The starting design was an antibody Fv, made of heavy-chain (HC) and light-chain (LC) variable domains, directed at a bacterial sterol carrier protein of the SCP-2 family.

Target sequence: MEAPPLAQIFAEMEKAFQPDAAAGIDAVFQYNISGDSGGDWNITVKDQTCEIKEGQAESPTTTLKVSFEDFVAMLTGEISGMQAWTSGKLKIEGDLMKSQLLERIFVPPDK

Starting design: VH: EVQLVESGGGLVQPGGSLRLSCAASGFTFEDSIMDWVRQAPGKGLEWVADVNIESGEEIYNQRFKGRFTLSVDRSKNTLYLQMNSLRAEDTAVYYCARSEIGKRYLDYWGQGTLVTVSS VL: DIQMTQSPSSLSASVGDRVTITCKASQDLFLYLAWYQQKPGKAPKLLIYSVFFPYTGVPSRFSGSGSGTDFTLTISSLQPEDFATYYCQQYLSKPRTFGQGTKVEIK

Structure prediction before any mutation:
């Protein structure tokens, strides 16, 4: 039985976590990912660790709303988070400044 | 319509040289990374080299130990592969392929040109 | 170099069968994996990119899954035009490397 695509993707994101870049960060990042392969996932970053869970967090610091396709495109570097945000593909609610940290604390292996 | 047309294949003796061409059309050449990929008869695919057309950065598969050299003529939208010191094991169909910068996967391929190295 | 190992090397199947092809990488690829289809005497064609996404014009019966080092191409209901050789290919790092191919033949 194959795991759902988002579970596989978030497992890879956990491996991409950069503890040193997360110093001083205490935030809950909520992803609401739309589309047939979408879903809700949250990431708690605290004490230079991350915890990734499926579902909706009660009090996220920042919520990121994006389609499944655009989420993967951002992760693989086809588009930047800034490009996705300015074009309307990525919608951010809550702490916008904290959302900018995600690309520094989660770095794919080709970077 | 994207087209990649390879030419310049043929029969050559071991130790010889050959230059392959790949004429490209239907896309912005400068927005591409252009690749050579080869396939020996009845065998799988083997990546040879690529070049970022805009930056000019070339990357080679080390298996070919400097025997193969890329060059580009931007005025003709043409990629070249200079192959020197050819060996029987270099016998293959040589494909030209491209990726869009940032995407990395090879979305268009030519039909290939056959190189036969035999005495 | 990243080694890519496909299973099986060949298989025989009937029209309508569900076919799965696996690909293992010698190291974690993140999401940098593609699948190609090649028919005899023809160039490869891109089927799937970034593990999951069918390329333009690819029928919905083709799907990809996996992460890390283990990836699968699935054809949900094999059609006559699907008898071909299939290759996985990693694009995390250079040299680009391909699996050895899986030939899908009519039973």
């Amino acid at each position: 039985m194959e795991a759902p695509p988002l579970a596989q993707i978030f497992a890879e994101m956990e491996k991409a976590f950069q503890p040193d870049a997360a110093a001083g960060i205490d935030a809950v990042f909520q992803y609401n990912i739309s589309g047939d392969s979408g879903g809700d996932w949250n990431i708690t970053v605290k004490d230079q660790t991350c915890e990734i869970k499926e579902g909706q967090a009660e009090s996220p610091t920042t919520t990121l709303k994006v389609s499944f396709e655009d989420f993967v495109a951002m992760l693989t570097g086809e588009i930047s988070g800034m490009q996705a945000w300015t074009s309307g593909k990525l919608k951010i609610e809550g702490d916008l400044m904290k959302s900018q940290l995600l690309e520094r604390i989660f770095v794919p292996p080709d970077k | 319509e994207v087209q990649l047309v390879e030419s310049g294949g043929g029969l050559v003796q071991p130790g010889g040289s050959l230059r392959l061409s790949c004429a490209a059309s239907g896309f912005t050449f400068e927005d591409s990374i252009m690749d050579w990929v080869r396939q020996a008869p009845g065998k799988g695919l083997e990546w040879v080299a690529d070049v970022n057309i805009e930056s000019g950065e070339e990357i080679y598969n080390q298996r070919f130990k400097g025997r193969f050299t890329l060059s580009v003529d931007r005025s003709k939208n043409t990629l070249y592969l200079q192959m020197n010191s050819l060996r029987a094991e270099d016998t293959a169909v040589y494909y030209c392929a491209r990726s869009e910068i940032g995407k990395r996967y090879l979305d268009y391929w030519g039909q290939g040109t056959l190189v036969t190295v035999s005495s | 170099d990243i080694q890519m190992t496909q299973s099986p090397s060949s298989l025989s199947a009937s029209v309508g069968d569900r076919v799965t092809i696996t690909c293992k990488a010698s190291q974690d690829l993140f999401l940098y994996l593609a699948w190609y289809q090649q028919k005899p005497g023809k160039a490869p064609k891109l089927l799937i990119y970034s593990v999951f996404f069918p390329y333009t014009g690819v029928p919905s019966r083709f799907s990809g899954s996996g992460s890390g080092t283990d990836f699968t191409l699935t054809i949900s209901s094999l059609q006559p035009e699907d008898f071909a050789t299939y290759y996985c290919q990693q694009y995390l790092s250079k040299p680009r490397t391909f699996g050895q191919g899986t030939k899908v033949e009519i039973k």

All structures and binding outcomes described here came from computation, not measurement. Numbering is sequential along each chain; binder residues carry an HC or LC prefix, and unprefixed residues belong to the target.

The LC supplied most of the starting interface. In CDR-L1, LC F30, LC L31 and LC Y32 covered a surface including I9, L75, T76 and P108, while LC D28 formed a salt bridge with K15. In CDR-L2, LC F52 lay against P5 and I9, and LC F53 against F68, E69 and V72. Framework residues LC S65 to LC G68 met E2, Q8 and E12, and LC L92 rested on P109 and D110. From CDR-H3, HC K103 touched E78 and HC R104 paired with D110.

## Design 1: LC D28->T and LC S50->Q

Together, LC D28->T and LC S50->Q caused a large predicted loss. In the parent sequence, the best design up to that point, LC D28 paired with K15 and LC S50 grazed V72 and T76. The variant could not be placed reliably on the target, so neither new contacts nor individual responsibility could be assigned. Both substitutions were discarded.

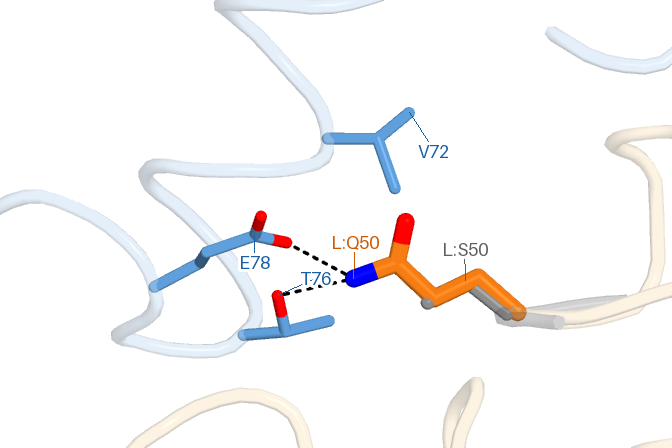
LC S50->Q near target V72, T76 and E78, with the old side chain gray, the new one orange and target residues blue. Only one of the repeated predictions is pictured each time, with dashes for its possible hydrogen bonds; the discussion ignores those that don't recur across predictions.

## Design 2: LC Y32->F

With LC Y32->F, predicted affinity rose. The tyrosine in CDR-L1 had hydrogen-bonded to D110 and the backbone of T76; phenylalanine gave up both bonds but still packed against both residues. The ring apparently mattered more than the hydroxyl, whose bonds may not have repaid the cost of shedding water. This design became the parent sequence.

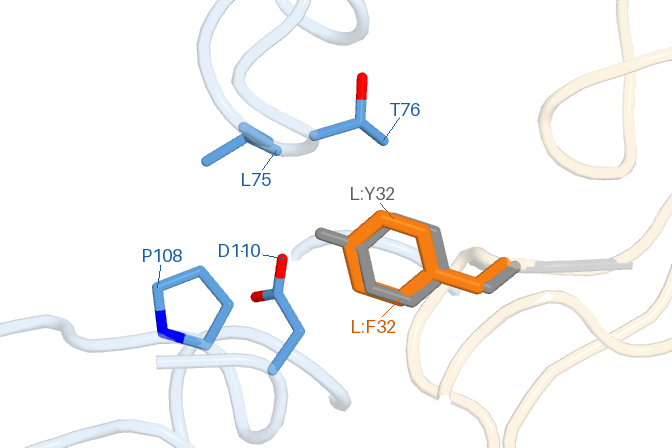
LC Y32->F with target L75, T76, P108 and D110.

## Design 3: HC R104->I

The modelled interface deteriorated sharply with HC R104->I. Arginine had lain against D110 and formed a salt bridge with it, whereas the shorter, uncharged isoleucine made no persistent target contact. LC F32 also lost its hold on D110, suggesting that the charge pair helped position this target loop. Arginine was retained.

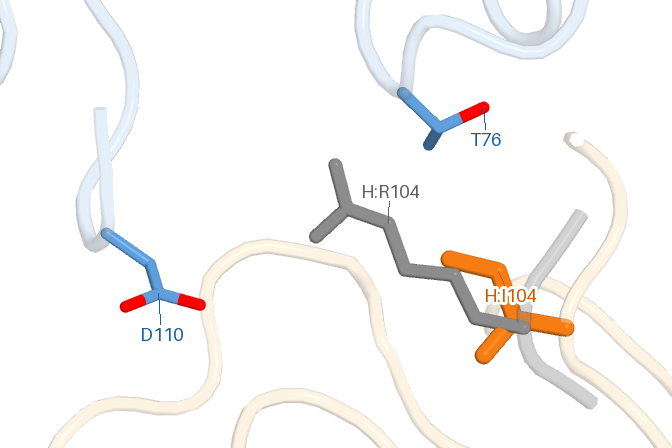
HC R104->I with target T76 and D110.

## Design 4: LC L92->V

LC L92->V left predicted affinity essentially unchanged. Valine, like leucine, packed against P109 and D110, so a smaller aliphatic group seemed sufficient at this CDR-L3 position. Elsewhere, E78 exchanged its salt bridge with HC K103 for a hydrogen bond with HC Y105. The parent sequence stayed as it was.

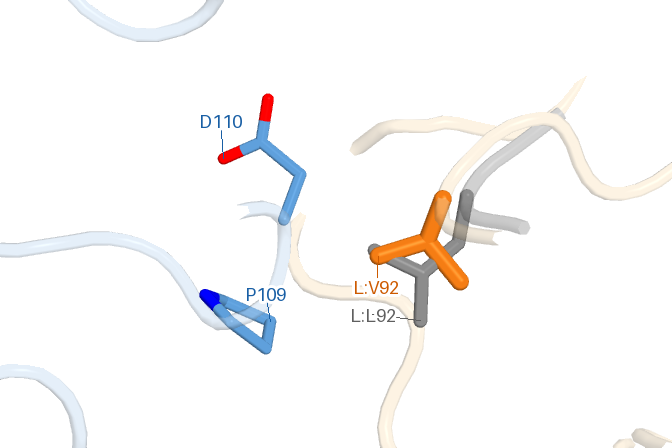
LC L92->V with target P109 and D110.

## Design 5: HC R104->L and LC F32->S

A large predicted loss followed HC R104->L combined with LC F32->S. Both original residues had contacted D110, and the phenylalanine had also covered T76. No dependable binding arrangement emerged. Removing a charge and a ring from the same patch was a plausible cause, although their shares could not be separated. Neither substitution was kept.

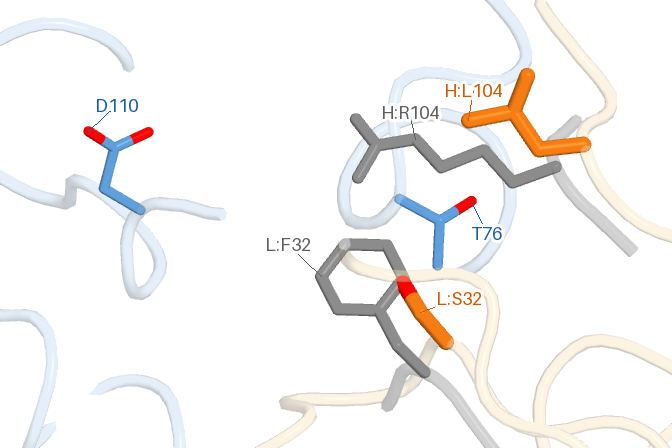
LC F32->S and HC R104->L with target T76 and D110.

## Design 6: LC F53->Y

Predicted affinity fell with LC F53->Y. Phenylalanine had packed against F68, E69 and V72. Tyrosine kept its contact with E69 and hydrogen-bonded to it, but left the two hydrophobic residues. The new bond probably drew the ring away from more valuable nonpolar contacts, and the substitution was dropped.

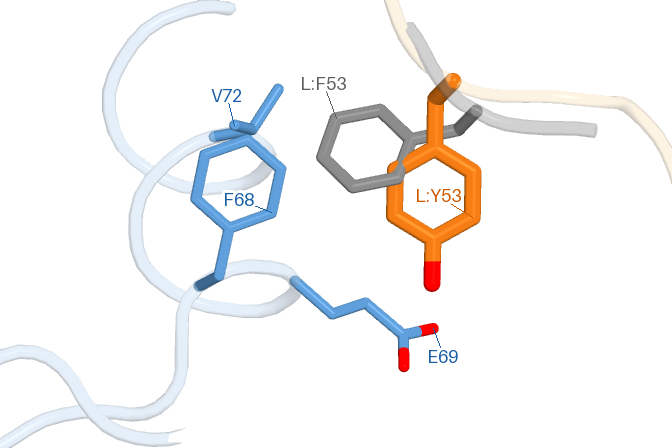
LC F53->Y with target F68, E69 and V72.

## Design 7: LC F30->H

LC F30->H made the modelled interface deteriorate markedly. Phenylalanine had spanned E12, L75, P108 and P109. Histidine hydrogen-bonded to E12 and lay against K15, A16 and P108, leaving L75 and P109. LC F32 lost D110, and LC L92 lost both P109 and D110. New hydrogen bonds from CDR-H3 did not compensate, suggesting that this site needed a nonpolar ring. Phenylalanine remained.

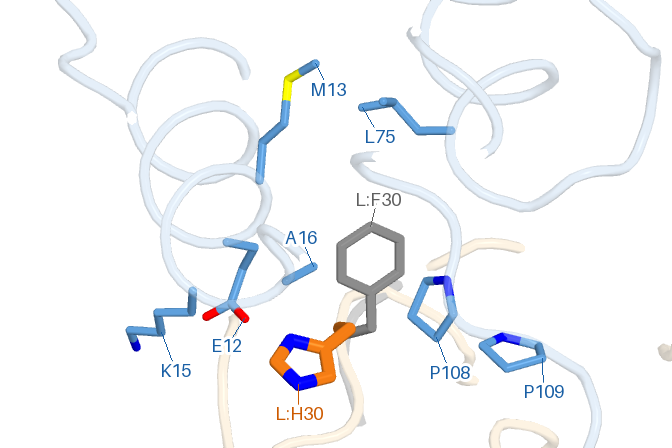
LC F30->H with target E12, K15, A16, L75, P108 and P109.

## Design 8: LC F53->L

LC F53->L produced a predicted gain. Leucine maintained the contacts with F68, E69 and V72, and HC Y105 acquired a hydrogen bond to E78. Taken with the tyrosine result, this suggested that the position called for hydrophobicity without requiring a ring, although the local contacts did not explain leucine's advantage. The substitution joined LC Y32->F in the parent sequence.

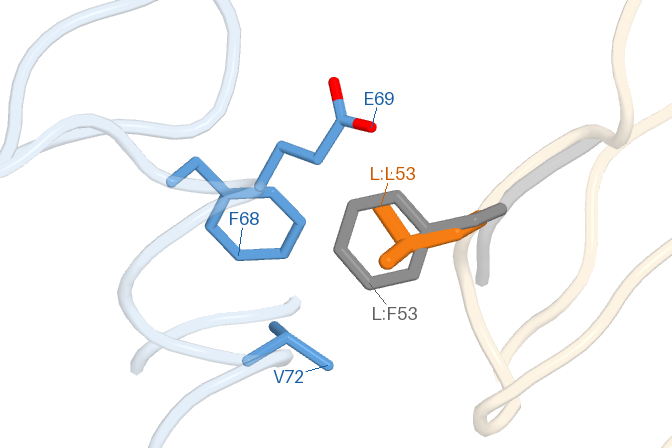
LC F53->L with target F68, E69 and V72.

## Design 9: LC F52->Y and LC L53->F

When LC F52->Y was paired with LC L53->F, predicted affinity fell. LC F52 had packed against P5, Q8, I9 and F68; tyrosine kept P5 and I9, hydrogen-bonded to Q8 and lost F68. LC F53 touched the same residues as leucine had. LC Y49 gained a hydrogen bond to E69, while HC Y105 lost its bond to E78. Reversing the previous gain could itself explain the decline, leaving the tyrosine's effect uncertain. Both were set aside.

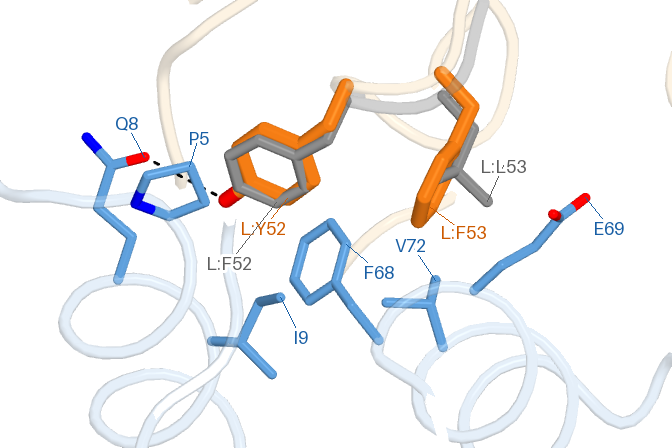
LC F52->Y and LC L53->F with target P5, Q8, I9, F68, E69 and V72.

## Design 10: HC G102->K and LC P95->V

The modelled interface improved with HC G102->K and LC P95->V. Glycine had only skimmed T76, G77 and E78, and lysine was similarly marginal beside G77, E78 and Q83. Neither LC P95 nor its replacement engaged the target consistently, and HC R104 lost its packing against D110. These contacts did not explain the gain. Added positive charge near E78 or altered loop shape might have contributed, but neither substitution was tested alone. Both were carried forward.

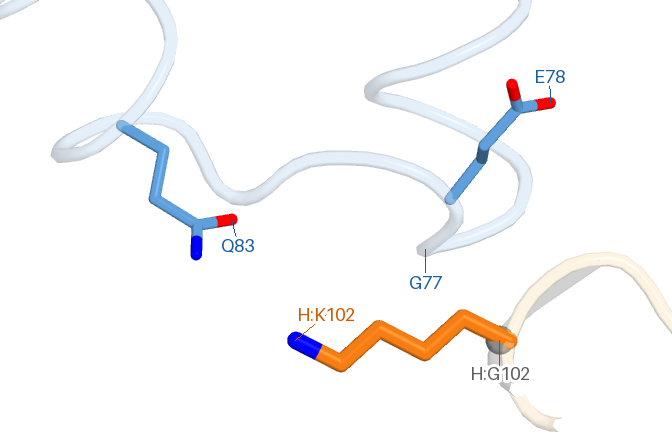
HC G102->K with target G77, E78 and Q83.

## Design 11: LC D28->S

Predicted affinity held steady with LC D28->S. Aspartate had formed a salt bridge with K15 while sitting close to the like-charged E12; serine had little contact with either. Losing an attraction and a repulsion together may have cancelled out. The parent sequence kept aspartate.

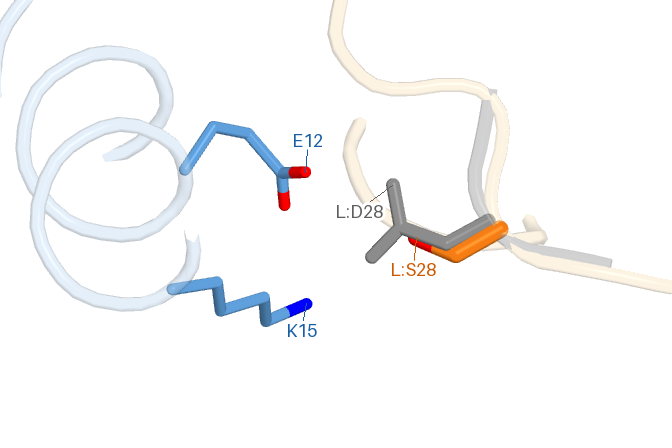
LC D28->S with target E12 and K15.

## Design 12: LC Y49->V and LC L92->Q

Combining LC Y49->V with LC L92->Q led to a predicted loss. The framework position remained peripheral, going from faint contact with E69 and E78 to E78 alone. Glutamine only brushed P109 and D110, where leucine had packed. Several contacts shifted elsewhere: LC S50 gained a hydrogen bond to T76, but LC L31 left L75 and HC R104 lost its salt bridge with D110. Poorer packing at LC position 92 was a possible cause, though not isolated. The pair was not adopted.

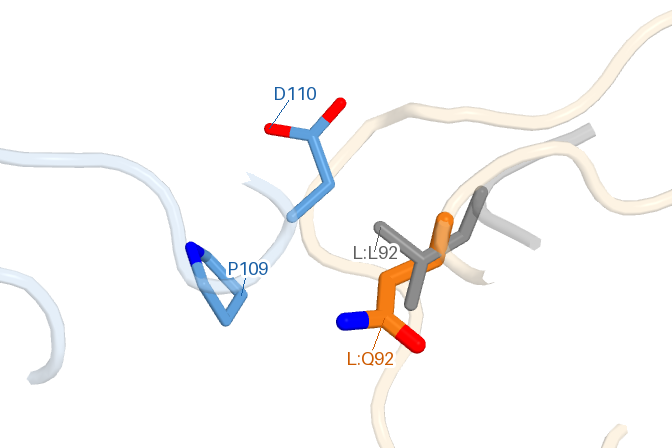
LC L92->Q with target P109 and D110.

## Design 13: HC K103->S

With HC K103->S, the modelled interface deteriorated. Lysine's packing and salt bridge with E78 gave way to a hydrogen bond. HC E100 came against E78, bringing two negative charges together, and the HC R104 salt bridge with D110 disappeared. Lysine probably helped CDR-H3 accommodate this acidic surface, and it was retained.

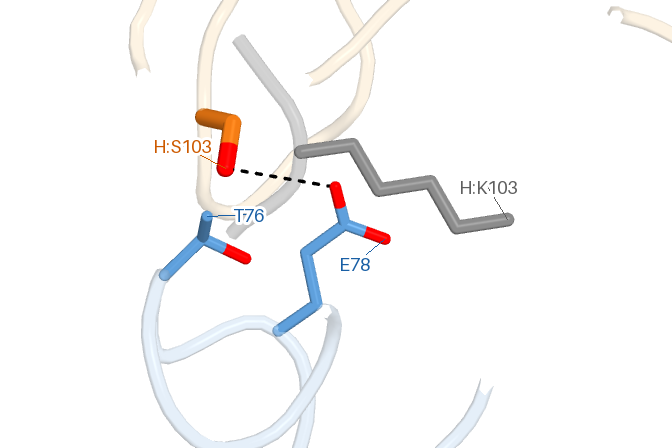
HC K103->S with target T76 and E78.

## Design 14: LC L31->Y

Predicted affinity fell steeply with LC L31->Y. Leucine had packed against L75 and T76, whereas tyrosine lay against I9 and L75. Both the HC R104–D110 and LC D28–K15 salt bridges were lost, as was LC F30's contact with E12. Despite new contacts with K111, the bulkier side chain appeared to unsettle the surrounding interface. It was not carried forward.

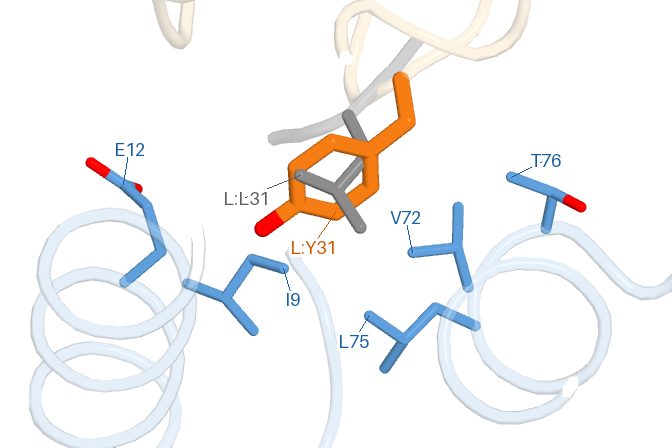
LC L31->Y with target I9, E12, V72, L75 and T76.

## Design 15: LC S50->N

LC S50->N brought no appreciable predicted gain or loss. Serine had hardly reached V72 and T76, while asparagine packed against both and hydrogen-bonded to E78. The cost of partly burying a polar amide may have offset these additions. The parent sequence was unchanged.

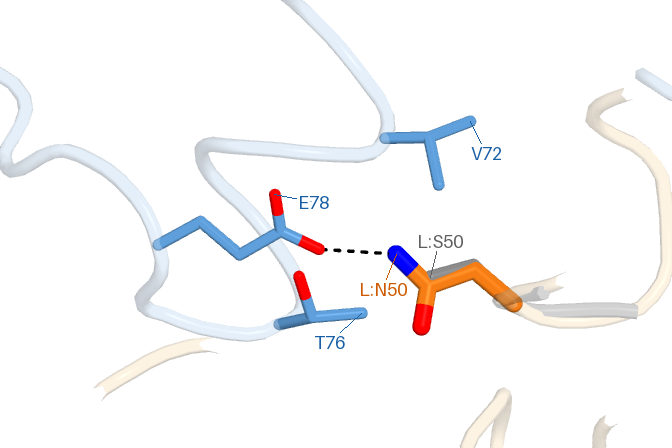
LC S50->N with target V72, T76 and E78.

## Final design and target preferences

Design 10 was the best overall, carrying LC Y32->F, LC F53->L, HC G102->K and LC P95->V. Its interface was confidently modelled, and its predicted gain over the start was large.

Final design: VH: EVQLVESGGGLVQPGGSLRLSCAASGFTFEDSIMDWVRQAPGKGLEWVADVNIESGEEIYNQRFKGRFTLSVDRSKNTLYLQMNSLRAEDTAVYYCARSEIKKRYLDYWGQGTLVTVSS VL: DIQMTQSPSSLSASVGDRVTITCKASQDLFLFLAWYQQKPGKAPKLLIYSVFLPYTGVPSRFSGSGSGTDFTLTISSLQPEDFATYYCQQYLSKVRTFGQGTKVEIK

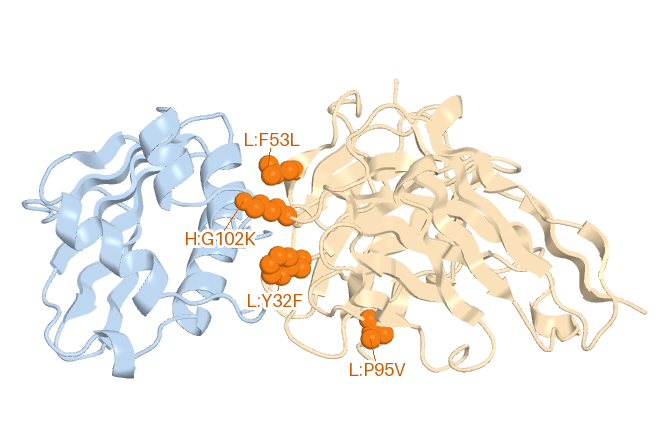
The whole final complex, with the target pale blue, the binder pale orange and side chains that differ from the start as orange spheres.

The predictions favored a hydrophobic LC surface flanked by positive charge from CDR-H3. The preferred residues were phenylalanine at LC 30 against L75, P108 and P109, leucine at LC 31 against L75 and T76, phenylalanine at LC 32 against T76 and D110, and leucine at LC 53 against F68 and V72. LC F52 covered P5 and I9, though it was never varied alone, and either leucine or valine served at LC 92. The acidic E78 and D110 were best met by HC K103 and HC R104. HC K102 and LC V95 were supported only as a pair, while serine at LC 28 and asparagine at LC 50 were tolerated.

The predictions argued against removing the charge at HC 103 or HC 104, placing bulky tyrosine at LC 31, or introducing polar rings at LC 30, LC 32 and LC 53. At those three positions, nonpolar packing was favored over additional hydrogen bonds.